A minibinder for phosphoserine phosphatase

The surface this binder covers on phosphoserine phosphatase from Neisseriaceae is made of several helices and their adjoining loops. It offers a methionine and a phenylalanine on one side, small alanines and prolines nearby, and a cluster of lysine and arginine. All structures and effects on binding described here are a computer model's estimates, not measurements.

Target sequence: MLPDMDFGELGLIVSDMDSTLITIECVDEIAAGVGLKDKVAEITERSMRGELDFEQSLRSRVALLARLDERVLADVYENVLKLSPGAEFLLDECKRHDVKFLLVSGGFTFFTERLQQRLGFEYQHANVLEIENGRLTGRLKGRIIDAQAKADLLREYRSRLGLQPHQVLAMGDGANDIPMLKEAGIGVAYRAKPKARAAADACINFGGLERVRGLFG

Starting binder, 93 residues: EELWEAEPGSSDDPDASDYFFDLELRERDGRIEADLYYGNPDNPDEETDHRLSTDDPDAGFDIERLSDDRLIASFYAPALGKRYRLRFRRLRV

The predicted pose of the binder on its target:
């Protein structure tokens, strides 16, 4: 049973992007849009079998995108990406109650930055695609955001904001969110895969993100 | 929804212990469908899923036993390129 608390007692919500705040997996949609879906799948299969670690897998997938026009990314954002049901409602409730919002993603800052601008939430972290002269170089810049990095960022922002554990909620959908869900005082699995559901403090299996607001007074 | 997780050591394939396998079962039109979720617990960023149905011969999805507390099933796992037969216990959420 979750804590009996008002929504405004939260200080921070930390959310995954793909299949949580938005309805799609951005890397998959980029690959599909340029006919690379099978090649991306081959790299994922190698990583599944332990032939590549996550960083190697991610860098290999990104290398396939070398020389693509950045407009491919804009096209995915503008024409394919959709917010999950209730996302805007939840973010409006965060603003009304002075609850900060951090978006963390193993995807790309191209999307998280645009979502931040559109929705007005305070913080975002994701992998940075290197773009030169309007084209992807096939390289990443900076820190790799994996499952552990999401948890570390949650802890970092909890400390920066002076919050107690019970004031921090995390939400996600997959096994790669479990470290973050467990690091939070309140872990919420949103339309999640079984491992994430089993690890979370609460599950939302149908309906939208408005139900996160509904967990509180 | 009915969630099941593979029991450790229940497969005849020694490689099975390197992975988790979860099934979410549904009954539809007199047949059983499942979503298979699987991955390497040491690399959670690469979790994947696959739809199975008992009436799809390419899925190789067979339910050998299904009771209140036990499921024995086999299926092809595309990302691993092989077929597994596993015993499952209910996964509580």

Every swap is made in the binder, and each candidate is built from and compared with the reference, the best design so far.

1. Q: Is the Glu24→Gln + Glu46→Gln candidate predicted to bind more tightly than the starting design? A: Yes, more tightly. Position 24, on the second strand, gives up its salt bridge to target Arg197. In a loop, Glu46 touched target Ser47, hydrogen-bonded to Ser57 and paired with Arg61; Gln46 instead bonds to the Ser47 backbone and lies against Met48. Binder Tyr19 gains a hydrogen bond to the target's Met48 backbone, and binder Pro44 moves from target Ala175 to Ala147 and Pro179. This resettling may outweigh the lost charge pairs, though neither swap is tested alone. The candidate becomes the reference.

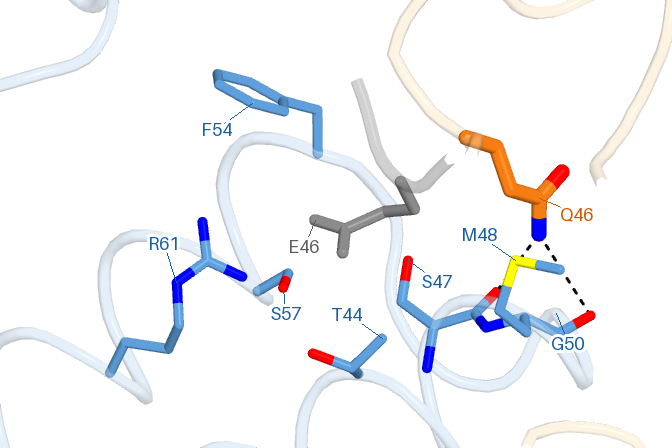
Glu46→Gln, with the old side chain gray, the new one orange, and target residues including Ser47, Met48, Ser57 and Arg61 blue. Throughout, dashed lines are the polar contacts of just the one model drawn; some don't hold up in repeat predictions, and the text doesn't count them.

2. Q: Is predicted binding gained or reduced with Gln46→Arg + Glu47→Pro? A: Reduced, sharply. Binder Gln46 held target Ser47 and Met48, while Glu47, on the fourth strand, bonded to the target's Ala175 backbone and touched Lys193. The model cannot place this candidate reliably. Proline lacks both an acidic group and a backbone NH, so it may unsettle the strand as well as lose contacts.

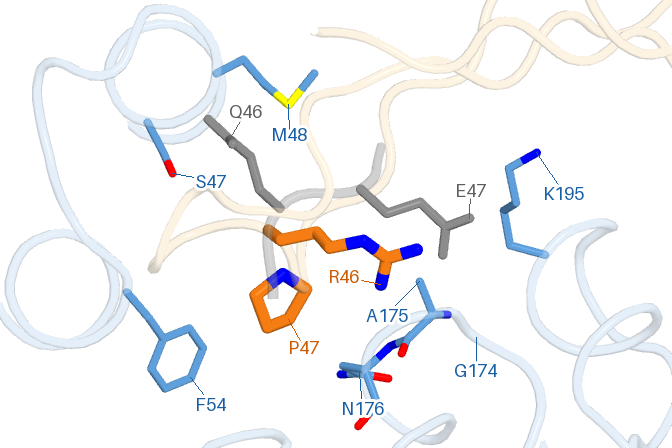
Gln46→Arg + Glu47→Pro, overlaid on the reference pose near target Ser47, Met48 and Ala175.

3. Q: In what direction, if any, would Tyr37→His + Pro44→Ala move computed binding? A: Steeply downward. Tyr37, on the binder's third strand, rested against target Lys193 and Pro194. Loop residue Pro44 met target Ala147 and Pro179 and shared a backbone hydrogen bond with Asn176. No dependable pose emerges; a smaller ring and a looser loop could each contribute.

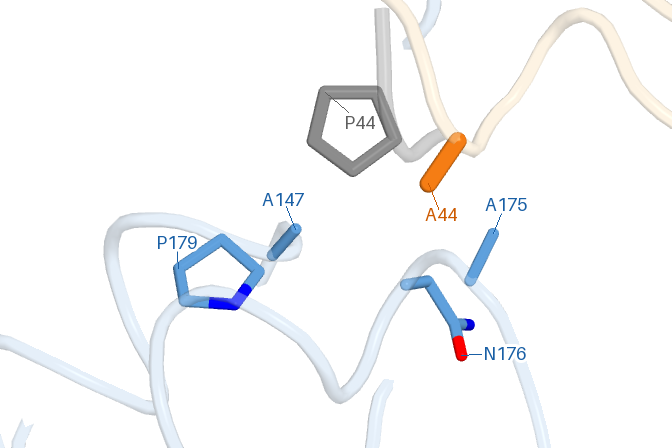
Pro44→Ala, overlaid on the reference pose beside target Ala147, Asn176 and Pro179.

4. Q: For predicted binding, is Phe20→Ser + Leu91→Val an upgrade or a downgrade? A: A large downgrade. Phe20, on the binder's second strand, lay against target Lys195, and Leu91, near the binder's end, against target Pro194. The candidate's placement is uncertain. Both swaps shrink nonpolar side chains, plausibly uncovering the proline ring and the lysine's hydrocarbon stem.

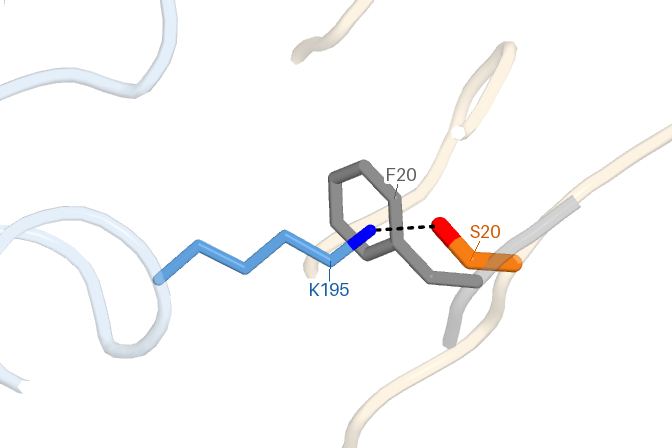
Phe20→Ser next to target Lys195.

5. Q: Is the Pro44→Asp + Pro78→Ala candidate expected to bind more tightly than the reference? A: No, much less tightly. Binder Pro44 fitted against target Ala147 and Pro179, whereas Pro78, in another loop, only grazed target Glu45. The model finds no convincing arrangement. Aspartate seems a poor match for that nonpolar spot, and losing the prolines may loosen both loops.

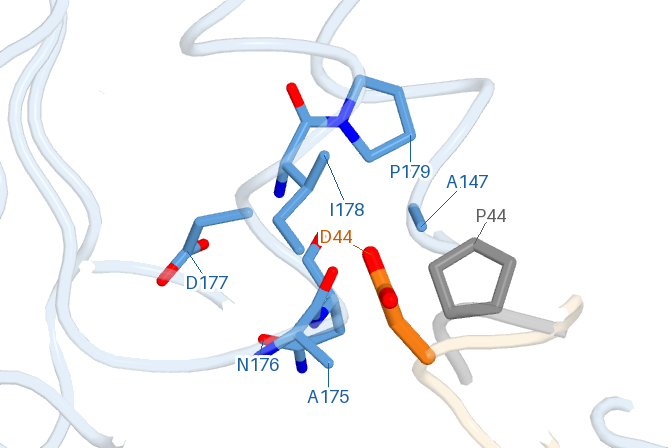
Pro44→Asp, overlaid on the reference pose near target Ala147, Asn176 and Pro179.

6. Q: Is modelled binding gained or reduced with Tyr37→Glu + Gln46→Asn? A: Greatly reduced, and the docking becomes unreliable. Glutamate might seem suited to target Lys193, but it cannot supply the flat ring that binder Tyr37 laid against that residue and Pro194. Asparagine keeps the amide of binder Gln46, yet may be too short to reach the target's Ser47 backbone.

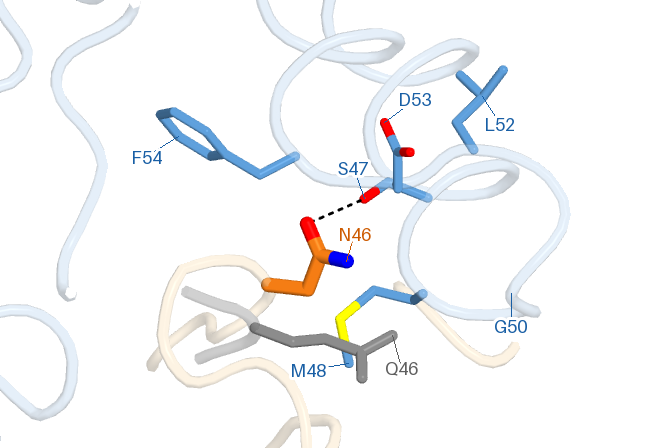
Gln46→Asn near target Ser47, Met48 and Phe54.

7. Q: In what direction, if any, would Leu3→Gly + Tyr19→Asp move predicted binding? A: Far downward. Leu3, on the binder's first strand, leaned on target Arg197, and loop residue Tyr19 bonded to the target's Met48 backbone. Neither replacement keeps a steady contact, and binder Val93 also lets go of target Arg197 and Ala198. The shorter residues apparently loosen both sides of the interface.

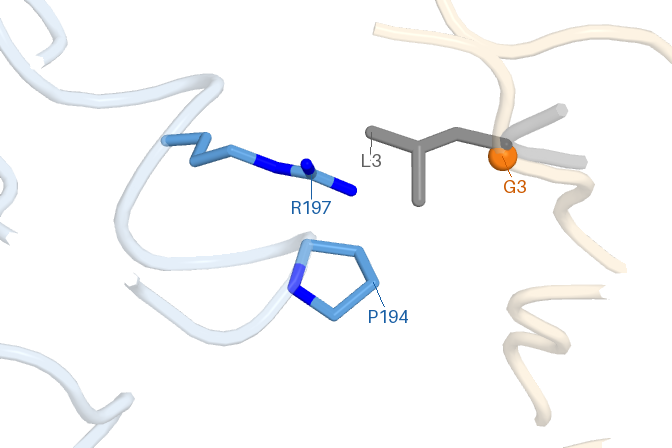
Leu3→Gly beside target Pro194 and Arg197.

8. Q: For computed binding, is Glu5→Asp + Leu91→Pro an upgrade or a downgrade? A: A severe downgrade. Glu5, on the first strand, formed a salt bridge with target Lys195; Asp5 has the same charge but makes no stable contact, probably for lack of reach. Pro91 loses leucine's contact with target Pro194. Binder Leu3 shifts onto that proline, and both it and binder Val93 leave target Arg197.

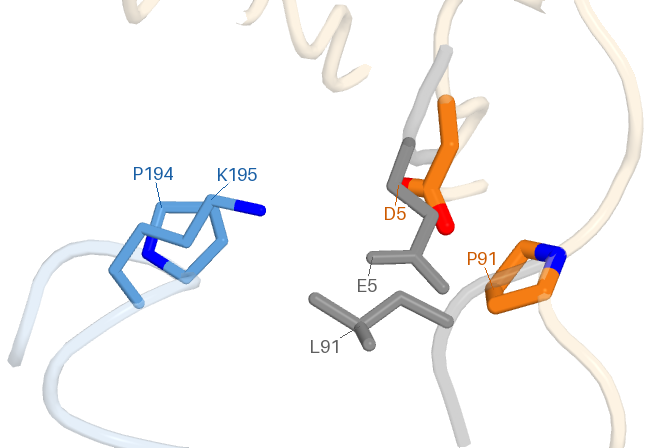
Glu5→Asp + Leu91→Pro with target Pro194 and Lys195.

9. Q: Is the Leu3→Met + Tyr38→Asp candidate predicted to bind more tightly than the reference? A: No, far less tightly. Binder Leu3 touched target Arg197, and Tyr38, on the third strand, covered target Met48. The resulting pose is too uncertain to read. Methionine remains nonpolar, so the likelier problem is a charged aspartate facing the greasy Met48, though the pair cannot be separated.

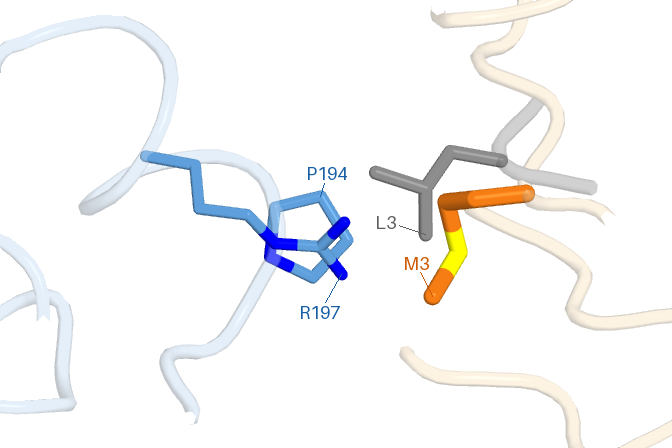
Leu3→Met near target Pro194 and Arg197.

10. Q: Is predicted binding gained or reduced with Tyr38→Val + Ala79→Met? A: Gained. Binder Val38 keeps the contact that tyrosine made with target Met48. In a loop, Ala79 sat against target Glu45 and Met48, while Met79 only brushes those residues and Arg49. Valine is nonpolar and favors strands, which may help, but the contacts do not explain the gain. This candidate is the new reference.

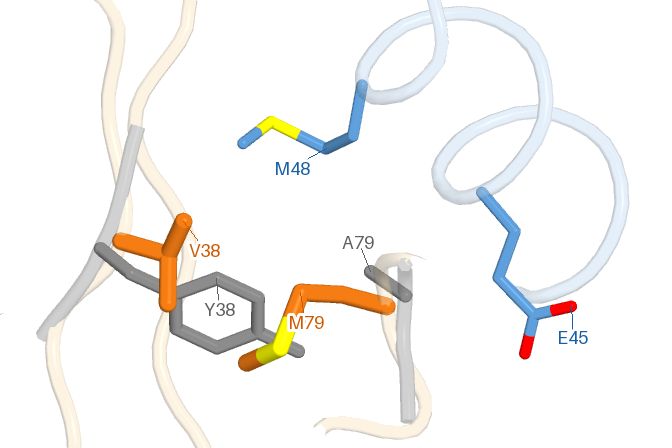
Tyr38→Val + Ala79→Met beside target Glu45 and Met48.

11. Q: In what direction, if any, would Ile32→Leu + Met79→Val move modelled binding? A: No direction; it stays about where it was. Position 32, on the third strand, has no lasting target contact with either residue. Binder Val79 nestles against target Thr44, Glu45 and Met48, where methionine made only glancing contact, yet that brings no evident benefit. The reference keeps Ile32 and Met79.

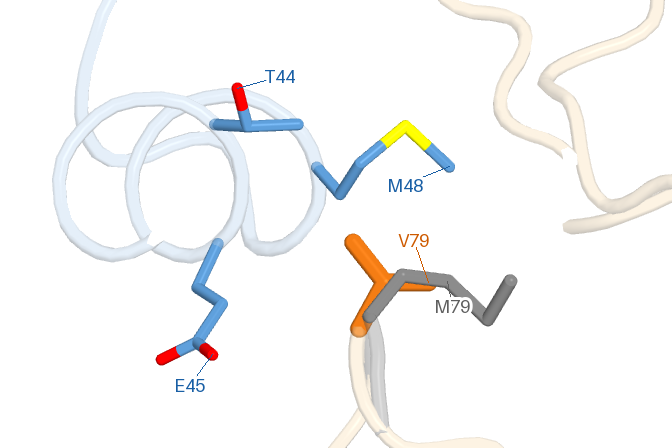
Met79→Val with target Thr44, Glu45 and Met48.

12. Q: For expected binding, is Val38→Tyr + His50→Leu an upgrade or a downgrade? A: A large downgrade. The restored Tyr38 still touches target Met48, and position 50, on the fourth strand, stays off the target. However, binder Pro44 slips to target Ala175, losing Ala147, Pro179 and its backbone bond with Asn176. New contacts from binder Asp22 to target Lys195 and binder Asn43 to target Phe54 do not compensate. Earlier references tolerated Tyr38, so an indirect effect of Leu50 is possible.

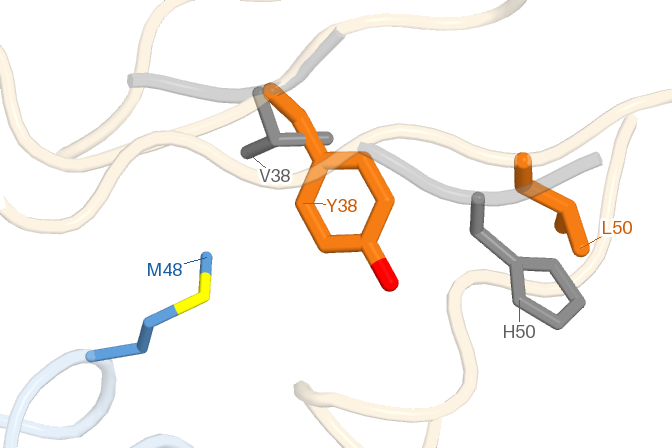
Val38→Tyr + His50→Leu, shown with target Met48.

13. Q: Is the Asp45→Glu + Glu47→Arg candidate computed to bind more tightly than the reference? A: No, much less tightly, with no trustworthy pose. Binder loop residue Asp45 tucked against target Phe54, Asp146 and Ala147, bonding to the Ala147 backbone despite the like charge of Asp146. A longer acid may spoil that fit, while arginine at binder position 47 would bring a positive charge toward target Lys193.

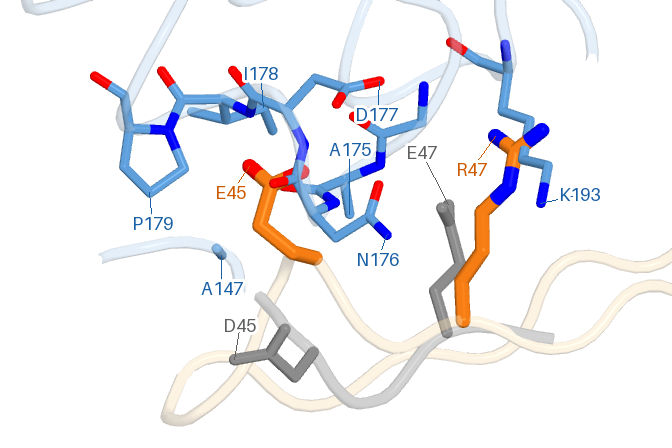
Asp45→Glu + Glu47→Arg, overlaid on the reference pose near target Ala147, Ala175 and Lys193.

14. Q: Is predicted binding gained or reduced with Tyr37→Leu + Asp45→Tyr? A: Heavily reduced, and the model cannot settle on a placement. Leucine removes the binder's aromatic ring from target Lys193 and Pro194. Tyrosine at position 45 removes the like charge beside target Asp146, but may be too bulky to preserve the hydrogen bond to Ala147.

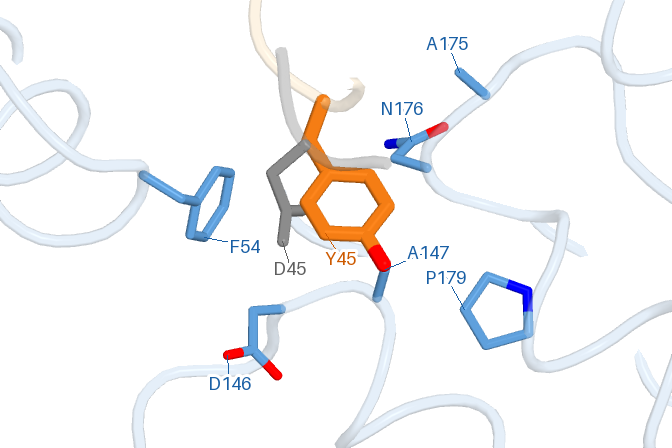
Asp45→Tyr near target Phe54, Asp146 and Ala147.

15. Q: In what direction, if any, would Glu5→Lys + Tyr37→His move predicted binding? A: Sharply downward, leaving the pose in doubt. Lysine turns the binder's salt bridge with target Lys195 into a likely repulsion. Histidine offers less surface than tyrosine did to target Lys193 and Pro194. Either change could be responsible.

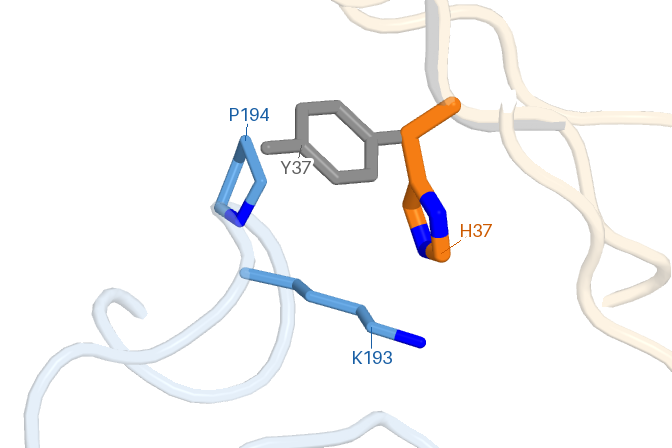
Tyr37→His, overlaid on the reference pose beside target Lys193 and Pro194.

16. Q: For modelled binding, is Tyr37→Leu + Asp45→Glu an upgrade or a downgrade? A: A major downgrade, without a credible pose. Leucine stays nonpolar and glutamate stays acidic, but the binder's contacts with target Lys193, Pro194 and Ala147 may depend on shape and length as well. Both swaps have already appeared in poor candidates, though never alone.

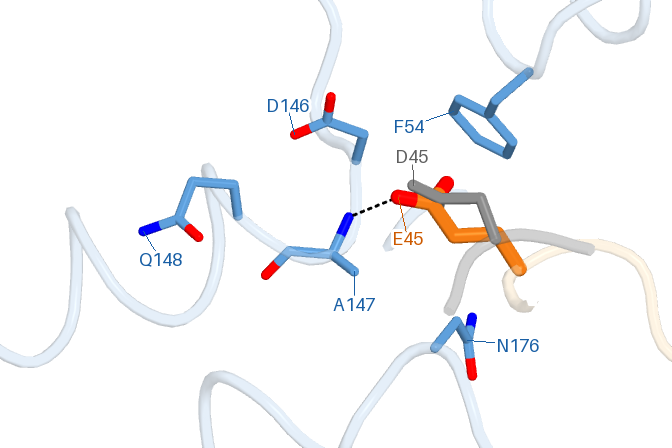
Asp45→Glu near target Phe54, Asp146 and Ala147.

The best design overall is candidate 10, carrying Glu24→Gln + Tyr38→Val + Glu46→Gln + Ala79→Met. It is predicted to bind far better than the starting design, and its modelled interface is confident.

Final sequence: EELWEAEPGSSDDPDASDYFFDLQLRERDGRIEADLYVGNPDNPDQETDHRLSTDDPDAGFDIERLSDDRLIASFYAPMLGKRYRLRFRRLRV

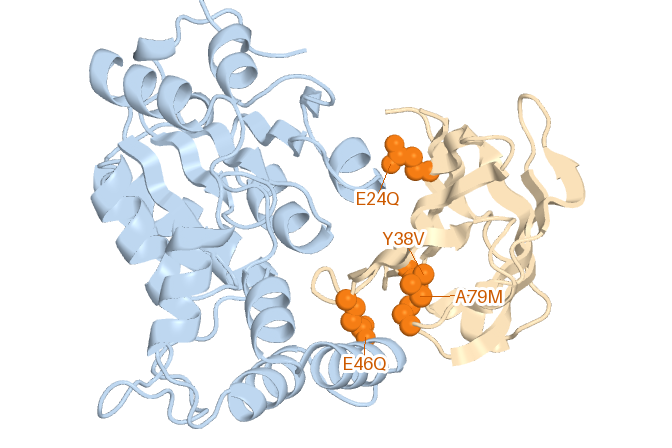
The final complex, with the target pale blue, the binder pale orange and side chains that differ from the start as orange spheres.

What does this target want from a binder? Since every candidate pairs swaps, the preferences of single positions remain inferences. Around target Met48, the predictions favor nonpolar cover from binder Val38 and Leu80, with Tyr19 and Gln46 hydrogen-bonding to the target's backbone. Binder position 79 accepts methionine or valine.

At the target's basic cluster, they favor acids with enough reach: binder Glu5 and Asp22 for Lys195, Asp49 for Lys193 and Glu1 for Arg197. Binder Tyr37, Phe20, Leu3, Leu91 and Val93 add rings and nonpolar bulk against those side chains and target Pro194. Between these regions, they favor binder Pro44 against target Ala147 and Pro179, a short Asp45 bonded to the Ala147 backbone, and Glu47 bonded to that of Ala175.

The predictions argue against positive charges facing the target's lysines, an acid at binder position 38, shrinking the side chains around target Pro194, and replacing binder Tyr37, Pro44, Asp45 or Glu47. They do not require every salt bridge, since the favored design does without those of binder Glu24 and Glu46.